Scientist: The target is a CobQ/CobB/MinD/ParA nucleotide binding domain protein from Sutterellaceae.

Its sequence: MKKISIMNQKGGVGKSMLASQFAFYCALKLNLHVLFVDLDQQGNSTKVLRSSGLAKQSAKTAGQLIYNGGTIPEKDEFLIVGADPLLAHLESEGKASYNKFIKNFYLTLNEIKENYDVCIFDTSPTPDVRAVCALALSDYAISPIELNQEALDGVQALYKDIEKVQAINPELNFLGLLPNRVVSNPFQKENLRDLVLAYGKILLKGSDGKAVCIPSRSAISEAQAQGRPVWTGDKSTAEKVWREIRRVFEALAQAMCLESRAVEIIKEE

The starting nanobody, numbered sequentially along the chain: QLQLVESGGGLVQAGGSMRLSCAASRNIFLHAVGWHRQAPGKQRELVAKIDFDDTDYADSVKGRFTISRDNTKNTVYLQMNSLKVEDTAVYYCAALSLNTGRLGWGQGTQVTVSS

Folding the sequences together gives this model.
């Protein structure tokens, strides 16, 4: 089971969108067994995935498992461990409890690791014990970012948080930053090229060595609101959005060394 | 990249006590750490292991040896009491990454129990 944390950055948006849509990609395009763990008490990713009817929500919640420990009894191939109110209380327990929480989380996930190909953490909105627990147990981390001055000023703080976790998980691979809500026009293409020249070393790259980005599209927001994969819905719109976002998910899957499960039967559409 | 250095070995009389230390070059909280030993002409055997705060012992040392860890010092200890001549061996520290399964070894420390 390979594990990725979708991090939150200062002033950032698109954490829950990236986490939920990548989960759909892994389950539906790669035919992988997916465990989704929602560490954000607002539960936006849980709502998107549950509303789809494509994933089952566990009777166990993320806060219960971190706080008390326990087992995940479900064996469903696309499973949500949803957010709960206990997530907001974990930080109030103080730093002395971090080791207990990481141990509880490790034991739970280790017990079921043979049932899933990928585990996706939608991390907390703040850099706290929830983010530490996810990053301490992750193989990979990725952070969506808007390319504006406030988000860019937050990049140093993000790297400091990664370095702190790498002290306890030195094998954590930070895959980089993923530009989000990028406008596709001649002027913004020039701005993106300028940003690649300034910050290109820290951007997620595709197989061609070029930075990948998530475009600004109302169709993405609509798919999130409707709880569905972005490549579904109105055929012409879905095909256009899929052509744009596919490179992002392929780059993530390649960076994580994810491989499709074999398909035994070819289905007709 | 992870380095392990054993210390605290030496000569001790039977019935005596000794404490071994395994100092890690990095944080080992997410490692299962074990002490192994190899006596002359014998195969290496696991003596004790600790992951988080859970401990396990070989039957030959139960009740005599205690493994513990100090996370603030990145160090794992083996307290050896009621030592026997049969405990004479080179003692090795090993750490297994819980995230990756990668195993690292120390260079060993000699323990000699005289009658």
């Amino acid at each position: 089971m390979k594990k990725i944390s979708i991090m939150n950055q200062k002033g950032g948006v698109g954490k829950s969108m990236l986490a939920s849509q990548f989960a759909f990609y892994c389950a539906l395009k790669l035919n992988l067994h997916v465990l989704f763990v929602d560490l954000d008490q607002q539960g936006n990713s849980t709502k998107v995935l549950r509303s789809s009817g494509l994933a089952k929500q566990s009777a166990k919640t993320a806060g219960q498992l971190i706080y008390n420990g326990g087992t995940i009894p479900e064996k469903d191939e696309f499973l949500i461990v949803g957010a709960d109110p206990l997530l907001a209380h974990l930080e109030s327990e103080g730093k002395a409890s971090y080791n207990k929480f990481i141990k509880n989380f490790y034991l739970t996930l280790n017990e079921i690791k043979e049932n899933y190909d990928v585990c996706i953490f939608d991390t907390s909105p703040t850099p706290d014990v929830r983010a530490v627990c996810a990053l301490a147990l992750s193989d990979y981390a990725i952070s969506p970012i808007e390319l504006n001055q406030e988000a860019l000023d937050g990049v140093q703080a993000l790297y400091k948080d990664i370095e702190k976790v790498q002290a306890i998980n030195p094998e954590l691979n930070f895959l980089g930053l993923l530009p989000n809500r990028v406008v596709s026009n001649p002027f913004q293409k020039e701005n993106l090229r300028d940003l690649v020249l300034a910050y290109g070393k820290i951007l997620l790259k595709g197989s061609d060595g070029k930075a990948v980005c998530i475009p600004s599209r109302s169709a993405i927001s609509e798919a999130q609101a409707q709880g569905r994969p972005v490549w579904t819905g109105d055929k012409s719109t879905a095909e256009k959005v899929w052509r744009e976002i596919r490179r992002v998910f392929e780059a993530l899957a390649q960076a994580m060394c994810l491989e499709s499960r074999a398909v035994e039967i070819i289905k007709e559409e | 990249q992870l380095q392990l250095v054993e210390s605290g070995g030496g000569l001790v009389q039977a019935g005596g006590s000794m404490r071994l230390s395994c100092a890690a070059s990095r944080n080992i909280f997410l490692h299962a750490v074990g002490w192994h030993r190899q006596a002359p002409g014998k195969q290496r055997e696991l003596v004790a292991k600790i992951d988080f705060d859970d401990t396990d012992y070989a039957d030959s040392v139960k009740g005599r040896f205690t493994i513990s860890r100090d996370n603030t010092k990145n160090t794992v200890y083996l307290q050896m009491n009621s030592l026997k001549v049969e405990d004479t061996a080179v003692y090795y520290c090993a750490a297994l990454s819980l995230n990756t399964g990668r195993l690292g070894w120390g260079q060993g420390t000699q323990v000699t129990v005289s009658s």

Colleague: All structures and outcomes here are computed rather than measured, with each effect drawn from comparing predicted interfaces.

Scientist: Should Thr100→Asn, in the binder's CDR3, be considered a gain-of-binding variant?

Colleague: No, it is predicted to lose binding. Thr100 rests against target Glu171, whereas with asparagine the binder has no reliably modelled position. Asparagine lacks threonine's beta-branched shape and methyl group, which may matter for that fit. The starting design remains the parent sequence.

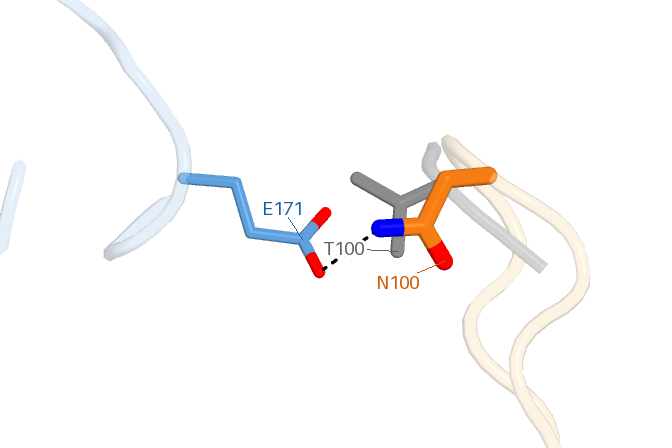
Thr100→Asn beside target Glu171, with the old side chain in gray, the new one in orange and the target in blue. These views use one predicted model apiece and draw its polar contacts as dashes; the text follows the consensus of the predictions, so the two can differ.

Scientist: I need a binder at least as good as the parent sequence. Does Asp53→Arg, in CDR2, clear that bar?

Colleague: No, it is predicted to fall far short. Asp53 forms a salt bridge with target Lys103, and the variant cannot be placed with confidence. Reversing the charge probably turns attraction into repulsion, so Asp53 stays.

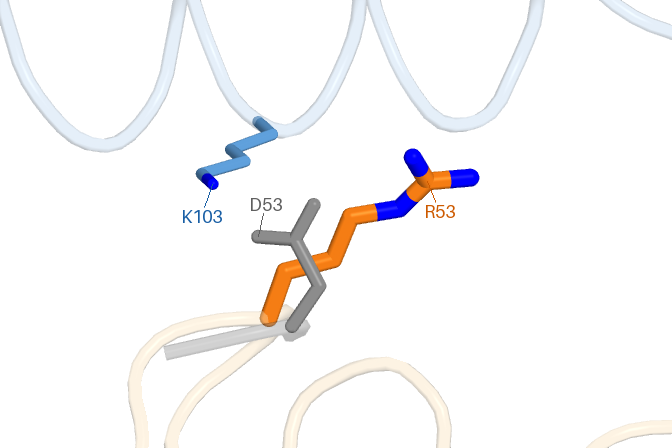
Asp53→Arg near target Lys103, with the variant laid onto the parent's pose.

Scientist: Rank Arg26→Leu in CDR1, together with Asp51→Met in CDR2, against the parent sequence. Which binds more strongly?

Colleague: The variant appears stronger in the prediction. Arg26 only grazes target Pro170, while Leu26 settles against its nonpolar ring. Asp51 has no lasting contact, while Met51 brushes target Tyr106 and Leu107 on a helix. Binder Asn99 also gains packing with target Leu137. Both replacements plausibly suit these hydrophobic surfaces, but neither can take the credit alone. Both enter the parent sequence.

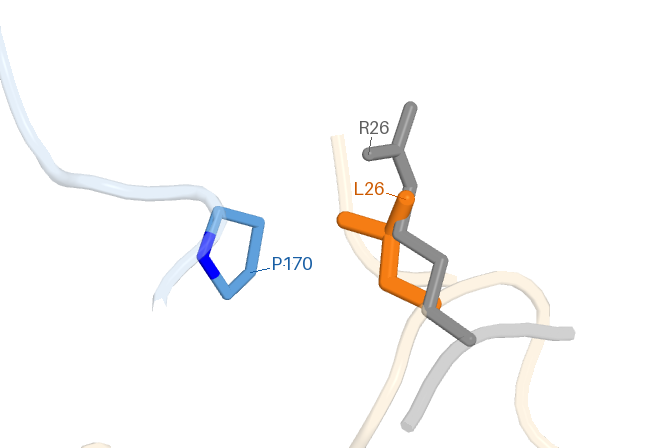
Arg26→Leu beside target Pro170.

Scientist: What happens to binding when the binder carries Ser97→Asp in CDR3?

Colleague: Predicted binding deteriorates sharply. Ser97 hydrogen-bonds to target Glu171, and with aspartate no dependable arrangement emerges. The likely cause is that a hydrogen-bond donor gives way to a negative charge facing another negative charge. Ser97 stays.

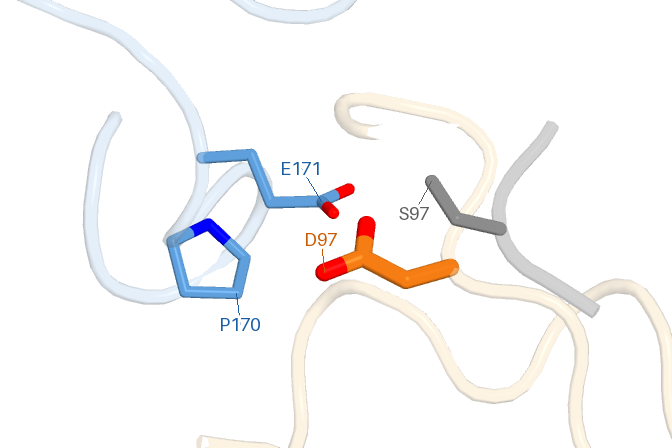
Ser97→Asp near target Pro170 and Glu171, superimposed on the parent's pose.

Scientist: Would you expect His31→Phe, in CDR1, to loosen the binder's hold?

Colleague: No, it tightens the modelled hold. His31 has no consistent partner, while Phe31 lightly touches target Glu171, and binder Asn27 stops packing against target Ile168. Those small changes do not explain the gain, though the more hydrophobic ring might help shape the binder's loops. Phe31 is carried forward.

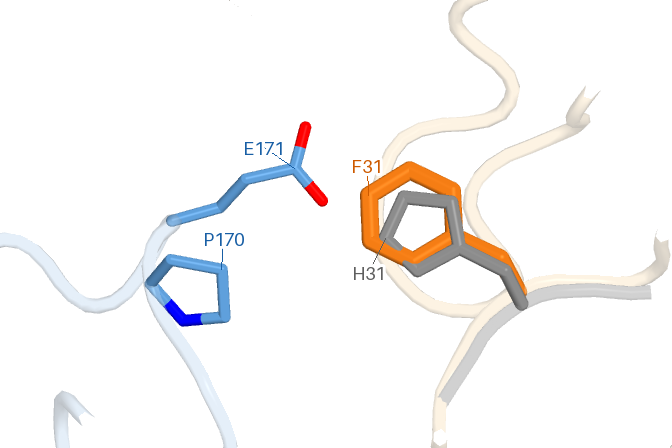
His31→Phe near target Pro170 and Glu171.

Scientist: Consider Leu26→Ile. Does it raise, lower or preserve binding?

Colleague: It is predicted to preserve it. Both side chains lie against target Pro170, which suggests that this contact tolerates a change in branching. The parent sequence keeps leucine.

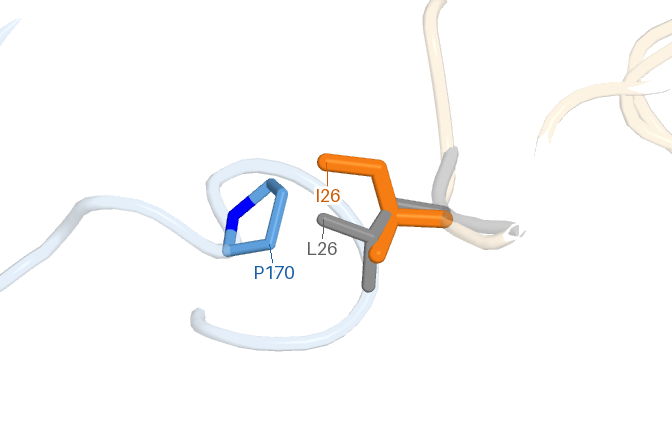
Leu26→Ile beside target Pro170.

Scientist: Does Phe52→Ile, in CDR2, count as a gain-of-binding variant?

Colleague: No, it is expected to lose binding. Phe52 packs against target Lys103 and Tyr106. Ile52 keeps Lys103 and picks up target Asn99 and Ile102, but loses Tyr106. Contact between the aromatic rings may be worth more than the new neighbours, so Phe52 stays.

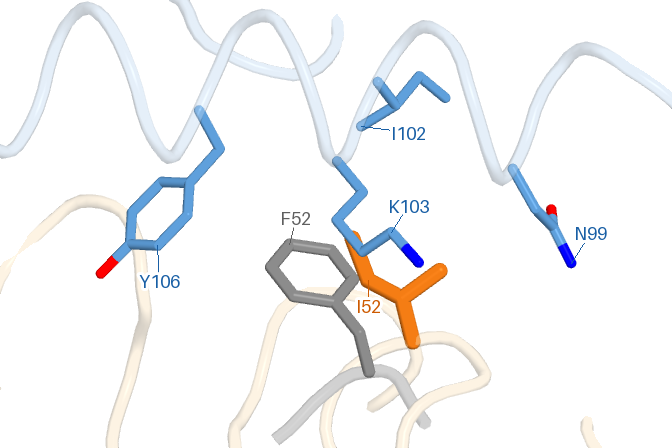
Phe52→Ile among target Asn99, Ile102, Lys103 and Tyr106.

Scientist: Is a variant with Leu26→Arg and Thr100→Gly at least as good as the parent sequence?

Colleague: No, its computed binding falls short. Leu26 lies against target Pro170, and in this parent Thr100 both packs against and hydrogen-bonds to target Glu171. Neither new residue keeps a stable contact. Hydrogen bonds also disappear between binder Asn27 and the target's Ala167 backbone, and between binder Ser97 and Glu171. Binder Asn99 gains a hydrogen bond to target Asn169 and packing with Glu171, apparently too little to compensate. Neither replacement is kept.

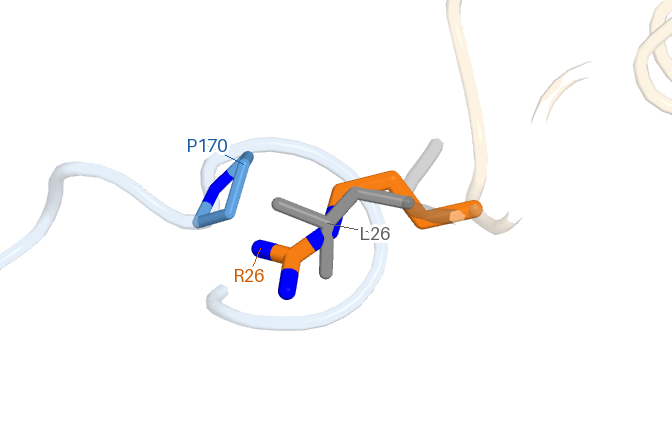
Leu26→Arg near target Pro170.

Scientist: Rank Thr100→Gly alone against the parent sequence. Which binds more strongly?

Colleague: The parent, by a wide predicted margin. Glycine gives up both the hydrogen bond and the packing with target Glu171, although binder Asn99 again bonds to target Asn169. Glycine may also make CDR3 too flexible. The contacts do not clearly explain why the loss is milder when Arg26 accompanies it. Thr100 stays.

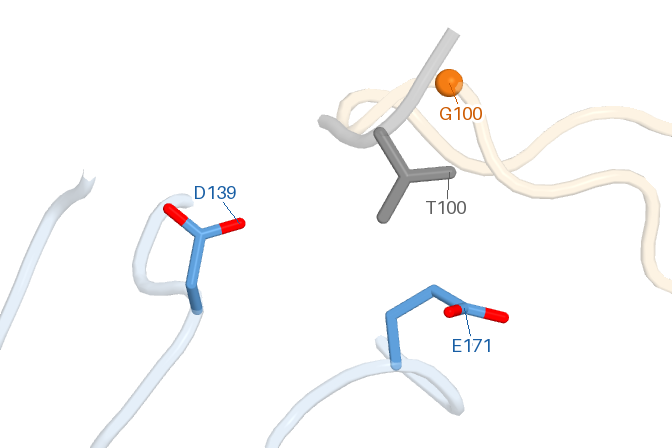
Thr100→Gly near target Asp139 and Glu171.

Scientist: What happens to binding with Leu26→Tyr?

Colleague: It probably stays level, according to the prediction. Tyrosine covers target Pro170 as leucine does, so an aromatic face seems to serve as well as an aliphatic chain. Leu26 remains.

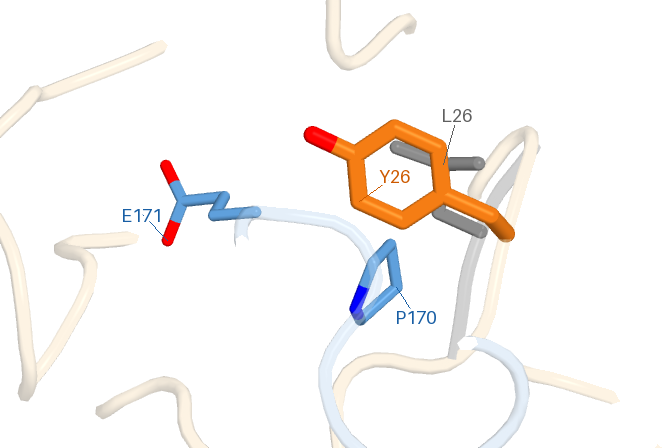
Leu26→Tyr beside target Pro170 and Glu171.

Scientist: Would you expect Leu26→Arg with Val33→Thr, both in CDR1, to loosen the hold?

Colleague: Yes, the modelled hold loosens. Arg26 does lie against target Pro170 this time, and neither residue at binder position 33 steadily engages the target. Elsewhere, binder Asn27 trades its hydrogen bond to the target's Ala167 backbone for packing with target Ile168. Binder Asn99 trades packing with target Leu137 for a hydrogen bond to target Asn169, and binder Ser97 loses its bond to target Glu171. The loops may be seated differently, but either replacement could be responsible, and both are dropped.

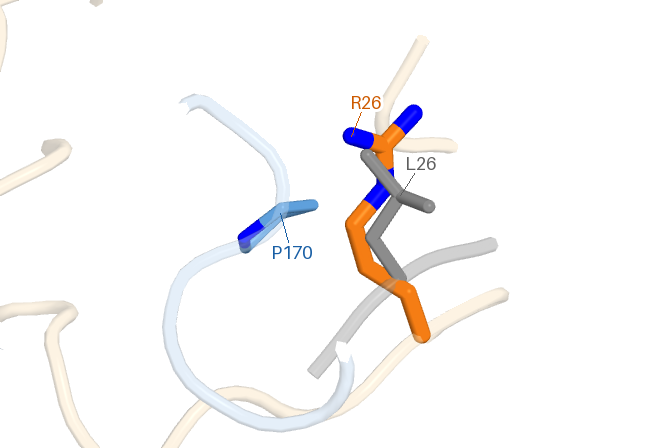
Leu26→Arg beside target Pro170.

Scientist: Consider Leu96→Glu, in CDR3. Does it raise, lower or preserve binding?

Colleague: It raises predicted binding. Neither leucine nor glutamate makes a persistent contact with the target, so the contacts offer no explanation. An indirect effect on loop shape or charge balance is possible. Glu96 joins the parent sequence.

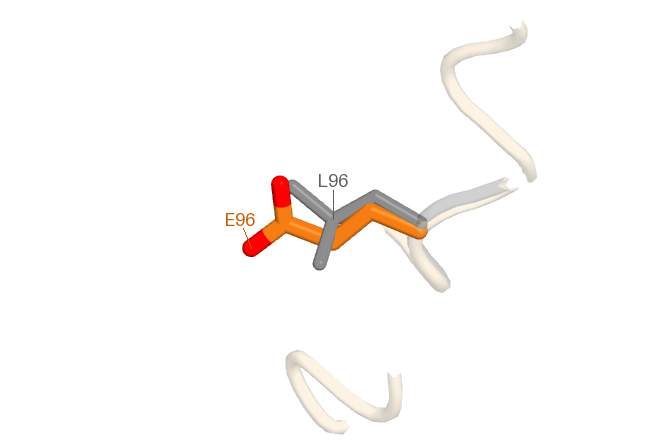
Leu96→Glu, with no target residue close enough to be drawn.

Scientist: Should Ser97→Phe be considered a gain-of-binding variant?

Colleague: No, the predicted effect is neutral. Serine's hydrogen bond to target Glu171 gives way to a ring lying along target Asn169, Pro170 and Glu171, and binder Arg102 gains a salt bridge to Glu171. Meanwhile, binder Thr100 loses its contacts with that glutamate, and binder Asn27 loses its bond to the target's Ala167 backbone. Gains and losses seem to cancel. This also suggests that aspartate's trouble here lies more in its charge than in the missing hydroxyl. The parent sequence keeps Ser97.

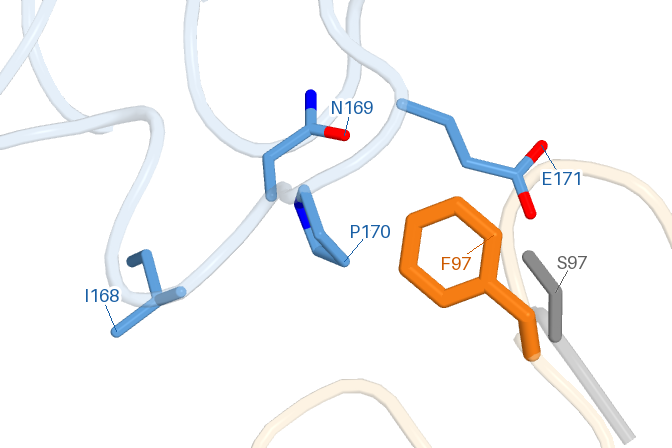
Ser97→Phe alongside target Ile168, Asn169, Pro170 and Glu171.

Scientist: I still need to equal or beat the parent sequence. Does Phe31→Tyr clear that bar?

Colleague: Yes, it is predicted to match it. Both rings only skim target Pro170 and Glu171, and the added hydroxyl finds no new partner on the target. Phe31 stays.

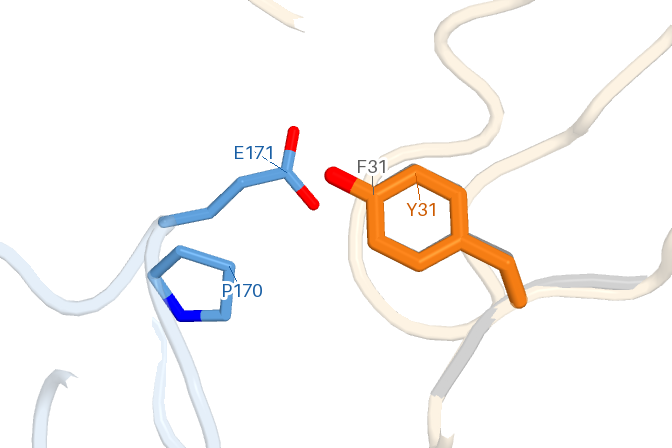
Phe31→Tyr near target Pro170 and Glu171.

Scientist: How does Phe52→Val with Asp53→Leu rank against the parent sequence?

Colleague: The parent is predicted to bind far more strongly. Its Phe52 rests against target Lys103 and Tyr106, and its Asp53 pairs with the charge of Lys103, whereas the variant's placement is uncertain. Removing the ring and the charge together probably undermines CDR2's grip on this helix, though their shares cannot be separated. Neither replacement is kept.

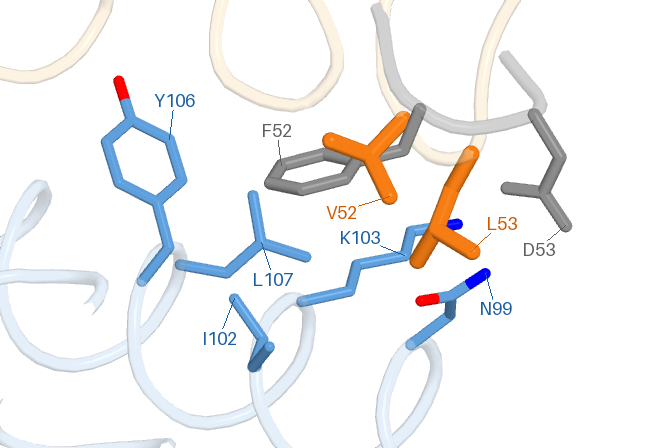
Phe52→Val and Asp53→Leu laid onto the parent's pose, near target Asn99, Ile102, Lys103, Tyr106 and Leu107.

Scientist: What happens when the binder carries Arg102→Lys in CDR3?

Colleague: Binding is expected to stay level. Both residues are positively charged and make only glancing contact with target Glu171, so little seems to change. Arg102 stays.

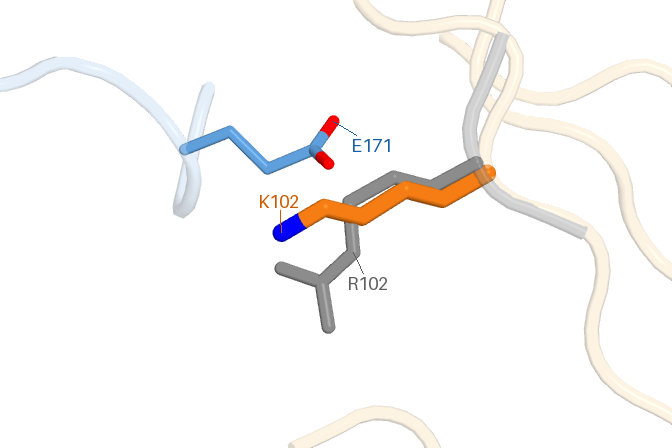
Arg102→Lys near target Glu171.

Scientist: Which design comes out best overall?

Colleague: The one carrying Arg26→Leu, His31→Phe, Asp51→Met and Leu96→Glu. It is predicted to bind far better than the starting design, with a confidently modelled interface.

Its sequence: QLQLVESGGGLVQAGGSMRLSCAASLNIFLFAVGWHRQAPGKQRELVAKIMFDDTDYADSVKGRFTISRDNTKNTVYLQMNSLKVEDTAVYYCAAESLNTGRLGWGQGTQVTVSS

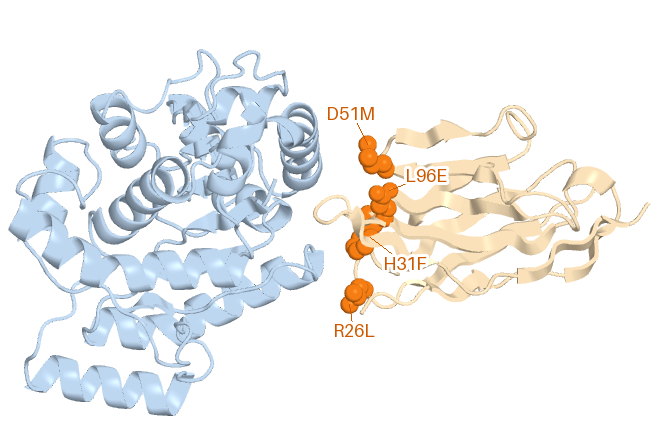
The whole final complex, with the target in pale blue, the binder in pale orange and the side chains that differ from the start as orange spheres.

Scientist: What does this target want from a binder?

Colleague: Along the target helix bearing Lys103 and Tyr106, the predictions favor acidic and hydrophobic side chains together. Binder Asp53 and Asp54 form salt bridges with Lys103, Phe52 lies against both Lys103 and Tyr106, and Leu98 adds packing with Tyr106. Binder Phe29 covers target Asn99 and Ile102.

Nearby, the modelled interface uses asparagines to reach the target's backbone, with binder Asn27 bonding to Ala167 and binder Asn99 to Ala136. Binder Leu30 packs against target Ala136 and Asn169.

At the target loop bearing Pro170 and Glu171, the predictions favor leucine, isoleucine or tyrosine at binder position 26 and threonine at 100, with either serine or phenylalanine at 97. Around the edges, they favor phenylalanine or tyrosine at 31 and glutamate at 96, for reasons the contacts leave open. Met51 is supported only in combination with Leu26.

The predictions argue against a positive charge at binder position 53, a negative charge at 97, a smaller aliphatic residue in place of Phe52, and glycine or asparagine in place of Thr100.